The target is glutamyl-tRNA amidotransferase.

Target sequence: MELLEKIQKDYIQSMKEKDEIKASVLNMLRSQIKYKEIELKNVKNELEESDLIEIIRKEIKKREEAIEMYKQVGRQDLLSKEEKELEILKSYLPKLPSEEEIKAEIEKIIHETGAKDKKDFGKVMKFAMEKFKGIVDGAKIKEIVESILK

Starting minibinder sequence: SRREIQRKLWKIQVQSLKRYAQELELYVEDGGDPRRARRQLRALRREARRLRAAGSDDPAAEAELEQAIDLLIDIAAQLQ

Modelled complex:
Amino acid sequence: MELLEKIQKDYIQSMKEKDEIKASVLNMLRSQIKYKEIELKNVKNELEESDLIEIIRKEIKKREEAIEMYKQVGRQDLLSKEEKELEILKSYLPKLPSEEEIKAEIEKIIHETGAKDKKDFGKVMKFAMEKFKGIVDGAKIKEIVESILK
Amino acid sequence: SRREIQRKLWKIQVQSLKRYAQELELYVEDGGDPRRARRQLRALRREARRLRAAGSDDPAAEAELEQAIDLLIDIAAQLQ
């Protein structure tokens, strides 16, 4: 899994460079990944890239909430730290796909599953929701699938 | 309101404490420098005491603080 390998490699590199903020953020991701791995082992599942993306998005949301609060209370020192951590976290997310990229992936799912019409809607939706888990709103996915499967 | 802002700020600080405690746990498990780990542990325990003294009327948030404190105690035992 390329994203996990990148996080681990960058953590080691940040330690060598003595980039304390980046090392701390990446070690925090490693910690959350470890907790997730334990959870998945208990139900005999394996870590997937979508799990990593969900972890990163949750950590981003935490920083965004803290940033908003520190703005309200005027804690510029804490705000600056959270903003640096937020930028580091965002650098590990894949870009949000455009509507055209979402359509292309859904058409690929249709091709791979052999879906032809409305009768296959549930099948296509199942794979599309799994593919875009935590990235794209389910309502948008439904809209696009409906537009393709007449 | 100022009271609602302080409640939210307290919860954010508890969440941060828990994150840093979990980070420190992994650092220690990976065989990290015990001097650095003890410095960080002292800082986190000081913050935990500050948050506990301030308190909150949210039982779920208080439970989260206690989970973080329990983790710090476990880390302290590992570093002995």
């Amino acid at each position: 899994m390329e994203l996990l390998e990148k996080i681990q490699k960058d953590y080691i590199q940040s330690m060598k460079e003595k980039d304390e903020i980046k090392a701390s953020v990446l070690n925090m991701l490693r910690s959350q990944i470890k907790y997730k791995e334990i959870e998945l082992k208990n139900v005999k599942n394996e870590l997937e890239e979508s799990d990593l993306i969900e972890i990163i998005r949750k950590e981003i949301k935490k920083r965004e909430e803290a940033i908003e609060m520190y703005k309200q209370v005027g804690r510029q020192d804490l705000l600056s730290k959270e903003e640096k951590e937020l930028e580091i976290l965002k650098s590990y997310l894949p870009k949000l796909p455009s509507e055209e990229e979402i359509k292309a992936e859904i058409e690929k799912i249709i091709h791979e599953t052999g879906a032809k019409d409305k009768k296959d809607f549930g099948k296509v939706m199942k794979f599309a929701m799994e593919k875009f888990k935590g990235i794209v709103d389910g309502a948008k996915i439904k809209e696009i699938v409906e537009s393709i499967l007449k | 309101s100022r009271r609602e802002i302080q409640r939210k700020l307290w919860k954010i600080q508890v969440q941060s404490l828990k994150r840093y405690a979990q980070e420190l746990e992994l650092y220690v498990e990976d065989g990290g420098d015990p001097r650095r780990a003890r410095r960080q542990l002292r800082a986190l325990r000081r913050e935990a005491r500050r948050l506990r003294a301030a308190g909150s009327d949210d039982p779920a948030a208080e439970a989260e603080l206690e989970q973080a404190i329990d983790l710090l105690i476990d880390i302290a035992a590992q570093l002995q």

Every structure and ranking here comes from a modeled interface, so each is a prediction rather than a measurement.

## Variant 1: Tyr27→Asn/Glu29→Trp

With Tyr27→Asn/Glu29→Trp, the binder ranks far lower than the starting design. Tyr27 only grazes the target's Tyr11 and Asn27, and its replacement hydrogen-bonds to that asparagine, which loses a backbone hydrogen bond with binder Glu23. Trp29 rests against target Lys34, where glutamate makes a salt bridge. Either loss could matter, but the substitutions are not tested separately. The starting sequence remains the working design.

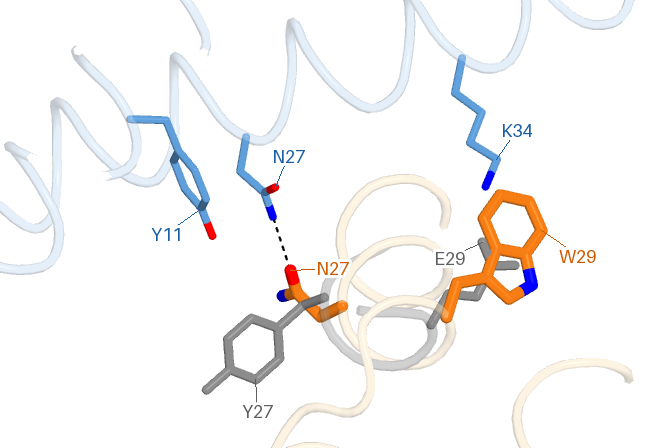
Tyr27→Asn/Glu29→Trp, with old side chains in gray, new ones in orange, and target Tyr11, Asn27 and Lys34 in blue. Here and below, any dashes link polar atoms that lie close in one sampled model; the text goes by what most predictions agree on, which may be fewer bonds.

## Variant 2: Arg50→Ala

Arg50→Ala ranks higher and joins the working design. The position lies on the binder's second helix, where neither arginine nor alanine keeps a steady contact with the target, so the contacts do not explain the gain.

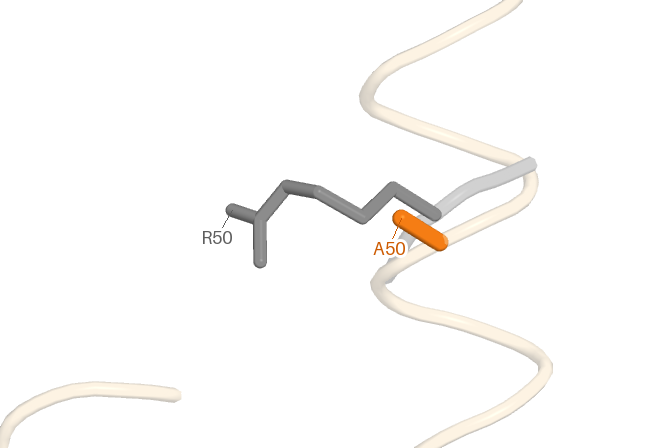
Arg50→Ala, with no target residue near enough to draw.

## Variant 3: Ile12→Leu

Ile12→Leu, on the first helix, ranks much lower than the working design. Both side chains sit against target Ala66 and Met69, but binder Arg19 no longer leans on target Arg63. Leucine differs from isoleucine only in where it branches, which suggests that shape matters here as well as hydrophobicity. Ile12 stays.

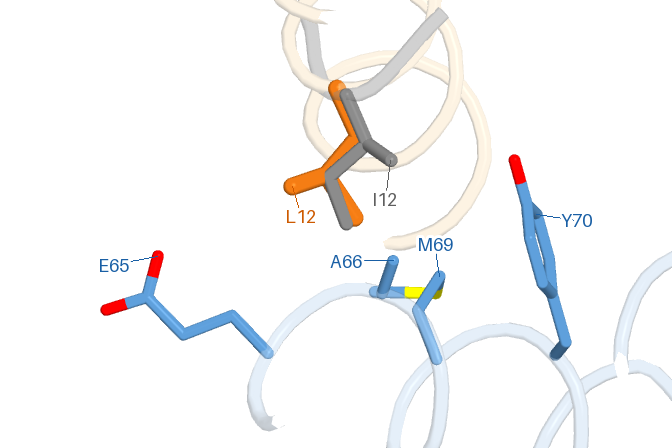
Ile12→Leu beside target Glu65, Ala66, Met69 and Tyr70.

## Variant 4: Leu9→Phe

One turn earlier on that helix, Leu9→Phe ranks lower and is dropped. The ring keeps leucine's contacts with target Met69 and Tyr70 and also reaches Val73. Binder Ile5 and Ile12 pick up contacts with the same patch. The extra packing does not account for the decline, though a rigid ring may fit less comfortably.

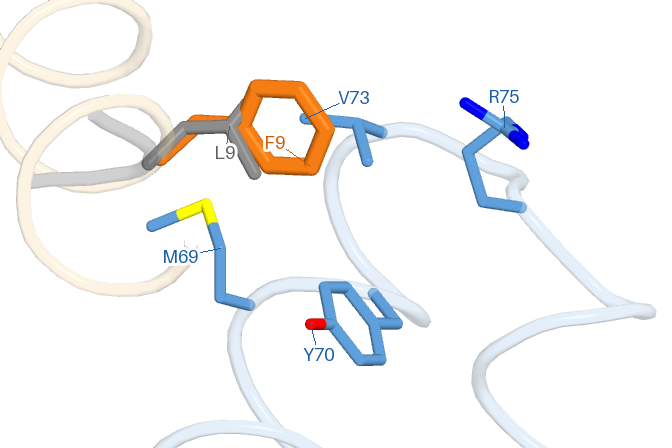
Leu9→Phe with target Met69, Tyr70, Val73 and Arg75.

## Variant 5: Glu62→Gln

The ranking holds about level with Glu62→Gln, which is not carried forward. The substitution removes a charge from the binder's third helix, at a position with no lasting target contact before or after. Elsewhere, binder Ile12 meets target Tyr70, without evident benefit.

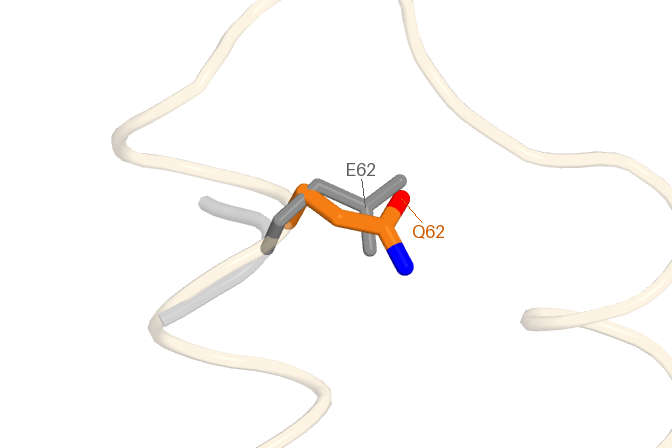
Glu62→Gln, with no target residue within drawing range.

## Variant 6: Leu9→Glu

Leu9→Glu sends the design far lower, so leucine stays. Glutamate still touches target Met69 and forms a salt bridge with target Arg75, but gives up leucine's contact with Tyr70. The new ion pair probably cannot repay the cost of putting a charge against a largely hydrophobic patch.

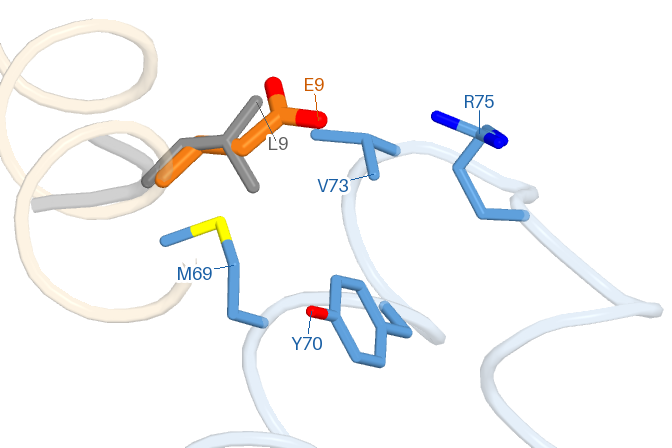
Leu9→Glu near target Met69, Tyr70, Val73 and Arg75.

## Variant 7: Lys8→Met

The Lys8→Met variant ranks far lower and is set aside. In the working design, this first-helix lysine lies against target Met69. Methionine might seem a natural partner for that residue, yet the variant cannot be placed reliably on the target, leaving no new contacts to interpret.

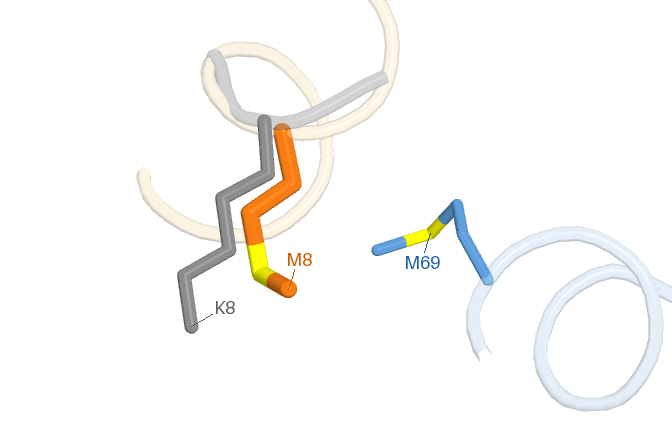
Lys8→Met next to target Met69.

## Variant 8: Lys8→Trp

Lys8→Trp also comes out much lower. With a bulky ring replacing the lysine beside target Met69, the binding arrangement is again uncertain. Both replacements are uncharged and hydrophobic, hinting that lysine's charged tip matters, although it has no salt bridge to the target. The working design keeps Lys8.

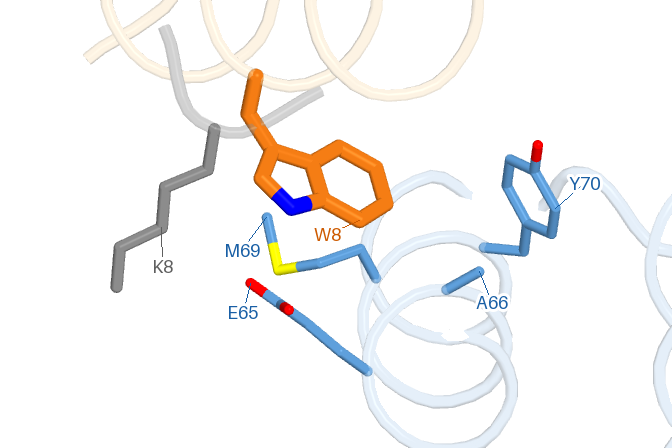
Lys8→Trp with target Glu65, Ala66, Met69 and Tyr70.

## Variant 9: Gly32→Asn

In the loop after the first helix, Gly32→Asn ranks higher and is adopted. Glycine has no steady partner, while asparagine brushes target Tyr11 and Met15. Binder Ile12 also settles against target Tyr70, and binder Glu23 against target Ser24. Since the loop's own contact is so light, the gain may reflect how the neighboring helix sits.

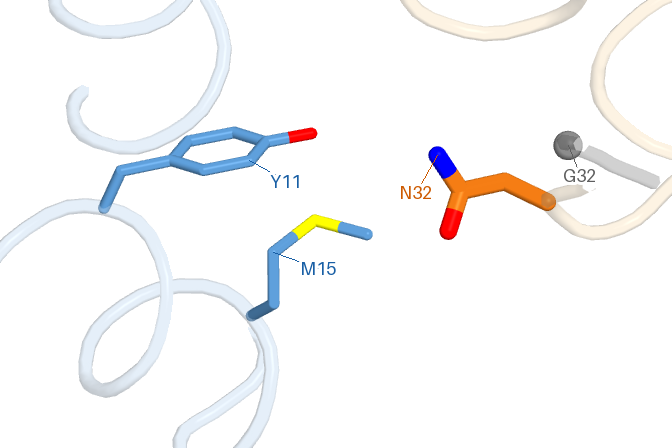
Gly32→Asn near target Tyr11 and Met15.

## Variant 10: Lys11→Arg

Lys11→Arg leaves the ranking essentially unchanged and is not kept. The first-helix lysine makes no sustained target contact, and arginine only skims target Glu65 while preserving the positive charge. Binder Glu23 stops resting against target Ser24, apparently at little cost.

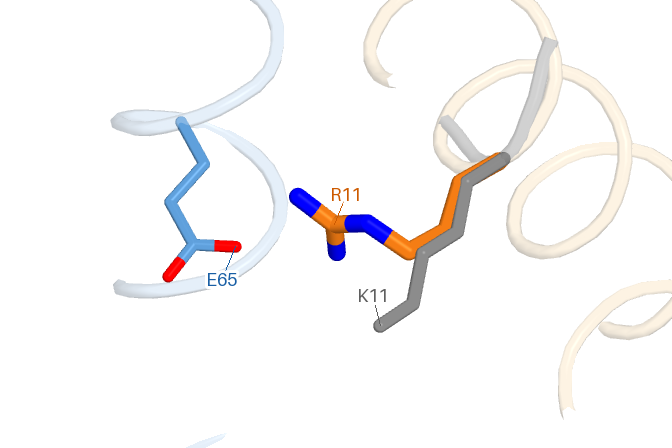
Lys11→Arg beside target Glu65.

## Variant 11: Leu26→Phe

The design ranks lower with Leu26→Phe, so leucine remains. Late in the first helix, Leu26 nestles against target Arg30 and Ser31. Phenylalanine also reaches target Lys34, but that lysine loses its salt bridge with binder Glu29, and binder Gln22 loses contact with target Gln32 and Tyr35. The larger ring seems to unsettle its neighbors.

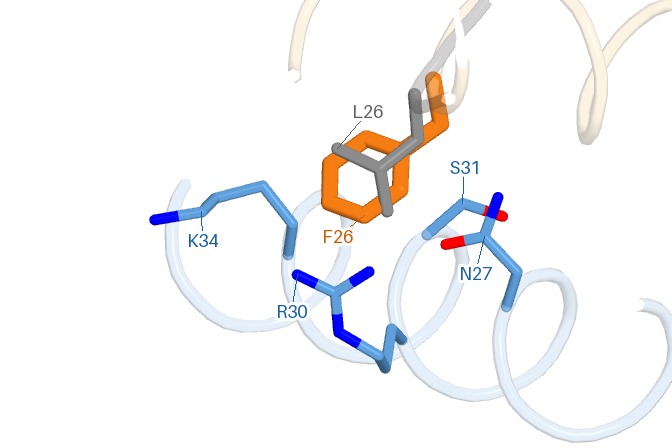
Leu26→Phe among target Asn27, Arg30, Ser31 and Lys34.

## Variant 12: Glu23→Arg

Glu23→Arg ranks far lower and is discarded. The first-helix glutamate fits against target Ser24, Asn27 and Met28 and hydrogen-bonds with Asn27. With arginine, no dependable placement emerges. A longer side chain of opposite charge plausibly disrupts this close fit, although size and charge cannot be separated here.

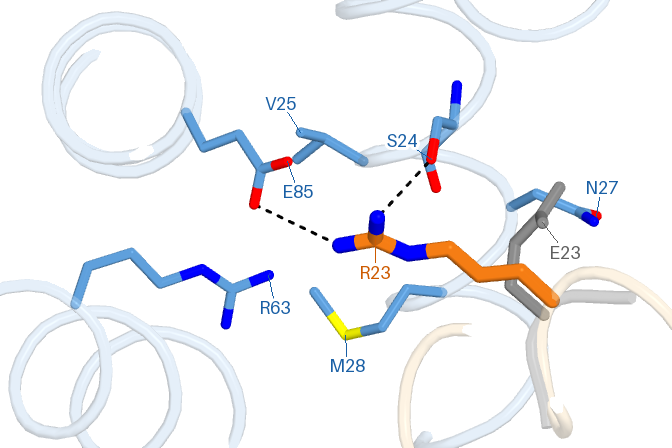
Glu23→Arg with target residues including Ser24, Asn27, Met28 and Arg63.

## Variant 13: Gln13→Leu/Ser16→Arg

Together, Gln13→Leu/Ser16→Arg lift the design higher, and both first-helix substitutions enter the working design. Gln13 only brushes target Tyr70, Arg75 and Leu78, whereas leucine sits against Tyr70, a suitable partner for a nonpolar side chain. Ser16 lightly contacts target Glu82, while arginine lies near target Lys81, a like charge. The leucine is easier to rationalize, but neither substitution can take the credit alone.

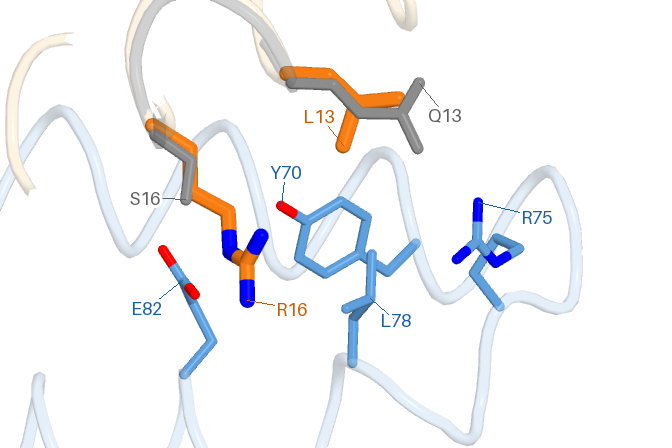
Gln13→Leu/Ser16→Arg beside target Tyr70, Arg75, Leu78 and Glu82.

## Variant 14: Ile12→Asn/Arg19→His

Ile12→Asn/Arg19→His ranks much lower than the new working design, and neither is retained. Asn12 keeps target Met69 but loses Ala66 and Tyr70. Midway along the helix, Arg19 lies against target Met28 and Arg63 and forms a salt bridge with Glu82. Histidine instead touches the target's Met28, Gln32 and Lys62 and hydrogen-bonds to its Glu59 and Lys62. Reduced hydrophobic packing, the missing salt bridge or both could be responsible.

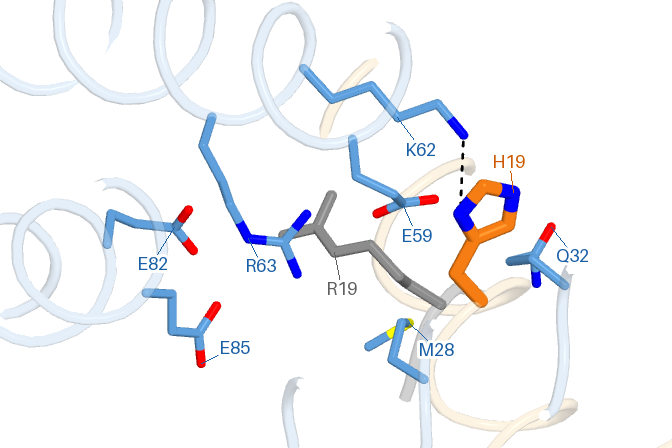
Arg19→His with target residues including Met28, Gln32, Glu59, Lys62, Arg63 and Glu82.

## Variant 15: Leu26→Ser

Leu26→Ser places lower and is left behind. Serine trades leucine's packing against target Arg30 and Ser31 for a hydrogen bond to target Asn27. Binder Arg19 and Tyr20 gain contacts with target Glu85, but binder Gln22 and Glu25 lose target Tyr35, and Glu29 loses its salt bridge to target Lys34. Given the phenylalanine result, a medium-sized hydrophobic residue appears to hold this region best.

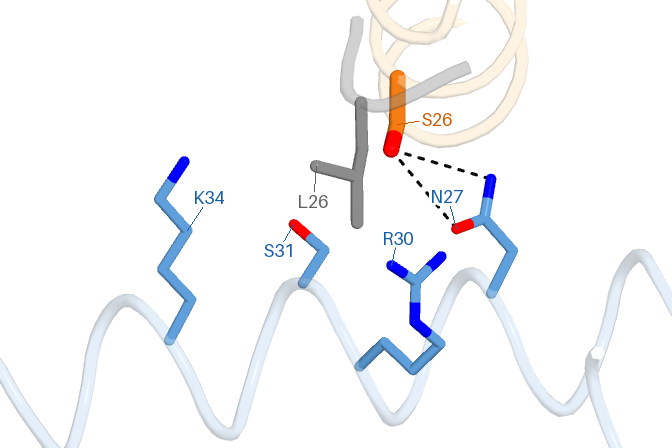
Leu26→Ser among target Asn27, Arg30, Ser31 and Lys34.

## Variant 16: Asp30→Tyr/Asn32→Ile

The pair Asp30→Tyr/Asn32→Ile ranks far lower, leaving the working design unchanged. It removes the aspartate that forms a salt bridge with target Arg30 and the loop asparagine that grazes target Tyr11 and Met15. The resulting complex is too uncertain to interpret, and the drop cannot be assigned to either substitution.

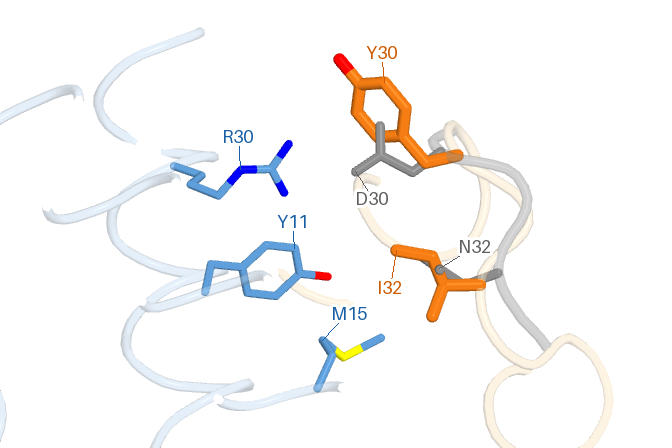
Asp30→Tyr/Asn32→Ile laid onto the working design's pose, with target Tyr11, Met15 and Arg30.

## Variant 17: Arg16→Asn

Arg16→Asn ranks lower, so arginine stays. Asparagine removes the like charge near target Lys81 and hydrogen-bonds to target Tyr70 and Glu82. Binder Arg19 gains a salt bridge with target Glu85, while binder Glu23 swaps a hydrogen bond from target Asn27 to Ser24. These changes mostly look favorable and leave the decline unexplained.

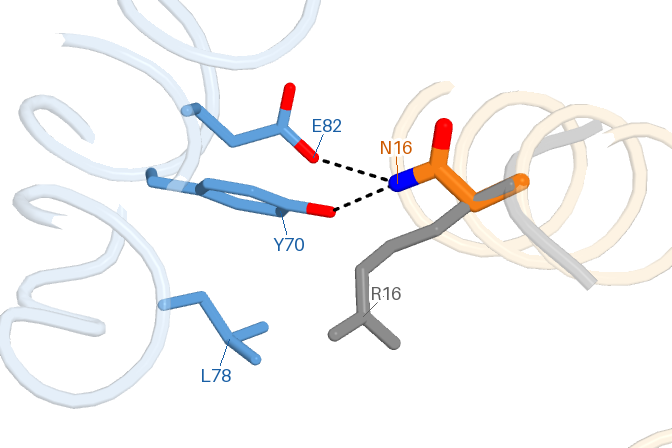
Arg16→Asn near target Tyr70, Leu78 and Glu82.

## Variant 18: Gln22→Met

Gln22→Met ranks about even with the working design and is not adopted. Methionine preserves this first-helix position's contact with target Tyr35 but lacks the hydrogen bonds to target Ser31 and Gln32. Binder Ile5 meanwhile reaches target Met69. Those hydrogen bonds may be dispensable, or their loss may be offset by packing.

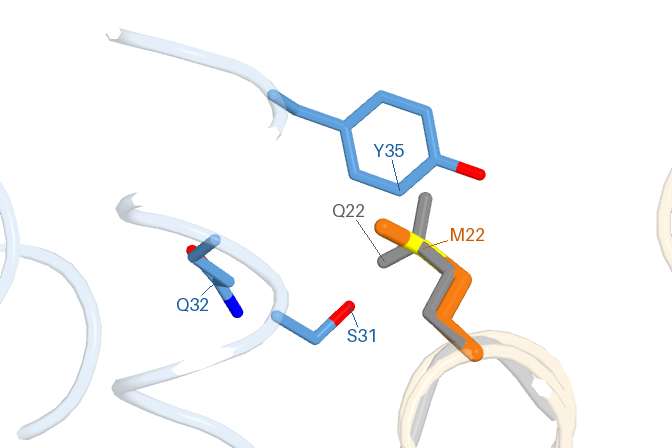
Gln22→Met beside target Ser31, Gln32 and Tyr35.

## What the target wants from a binder

The best design carries Gln13→Leu/Ser16→Arg/Gly32→Asn/Arg50→Ala. It ranks far higher than the start, and its interface is predicted with confidence.

Final sequence: SRREIQRKLWKILVQRLKRYAQELELYVEDGNDPRRARRQLRALRREARALRAAGSDDPAAEAELEQAIDLLIDIAAQLQ

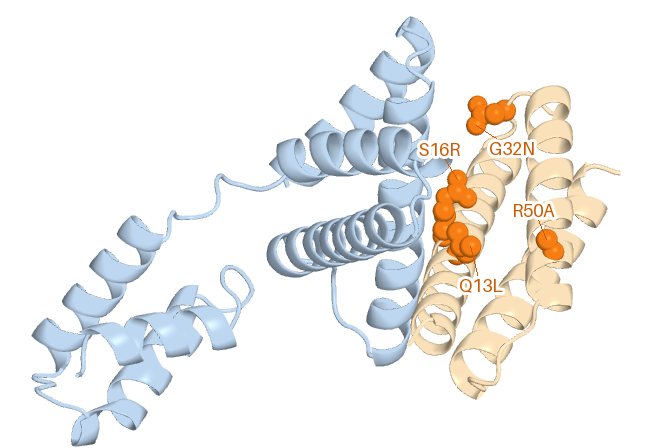
The final complex, with the target in pale blue, the binder in pale orange, and side chains that differ from the start as orange spheres.

The binder's first helix carries the modeled interface. Toward its beginning, the predictions favor aliphatic side chains, Leu9, Ile12 and Leu13, against the target patch formed by Ala66, Met69, Tyr70 and Val73. Shape appears to count: neither phenylalanine at position 9 nor leucine at 12 matches the original. Alongside them, lysine is preferred at position 8.

Farther along, the favored interface becomes more polar. Binder Arg19, Tyr20 and Glu23 gather around target Met28 while bonding to the target's Glu82, Glu85 and Asn27, respectively. Binder Glu25 hydrogen-bonds to target Tyr35, which accepts either glutamine or methionine from binder position 22. A medium-sized leucine suits position 26, and the acidic Glu29 and Asp30 pair with target Lys34 and Arg30. The predictions also favor binder Arg16 over asparagine, Asn32 over glycine and Ala50 over arginine, for reasons the contacts leave open.

The rankings argue against hydrophobic replacements for binder Lys8, a negative charge at position 9, arginine at 23, and a much larger or smaller residue at 26. They also favor preserving the existing salt bridges, since every variant that loses one ranks lower, even when it makes new contacts.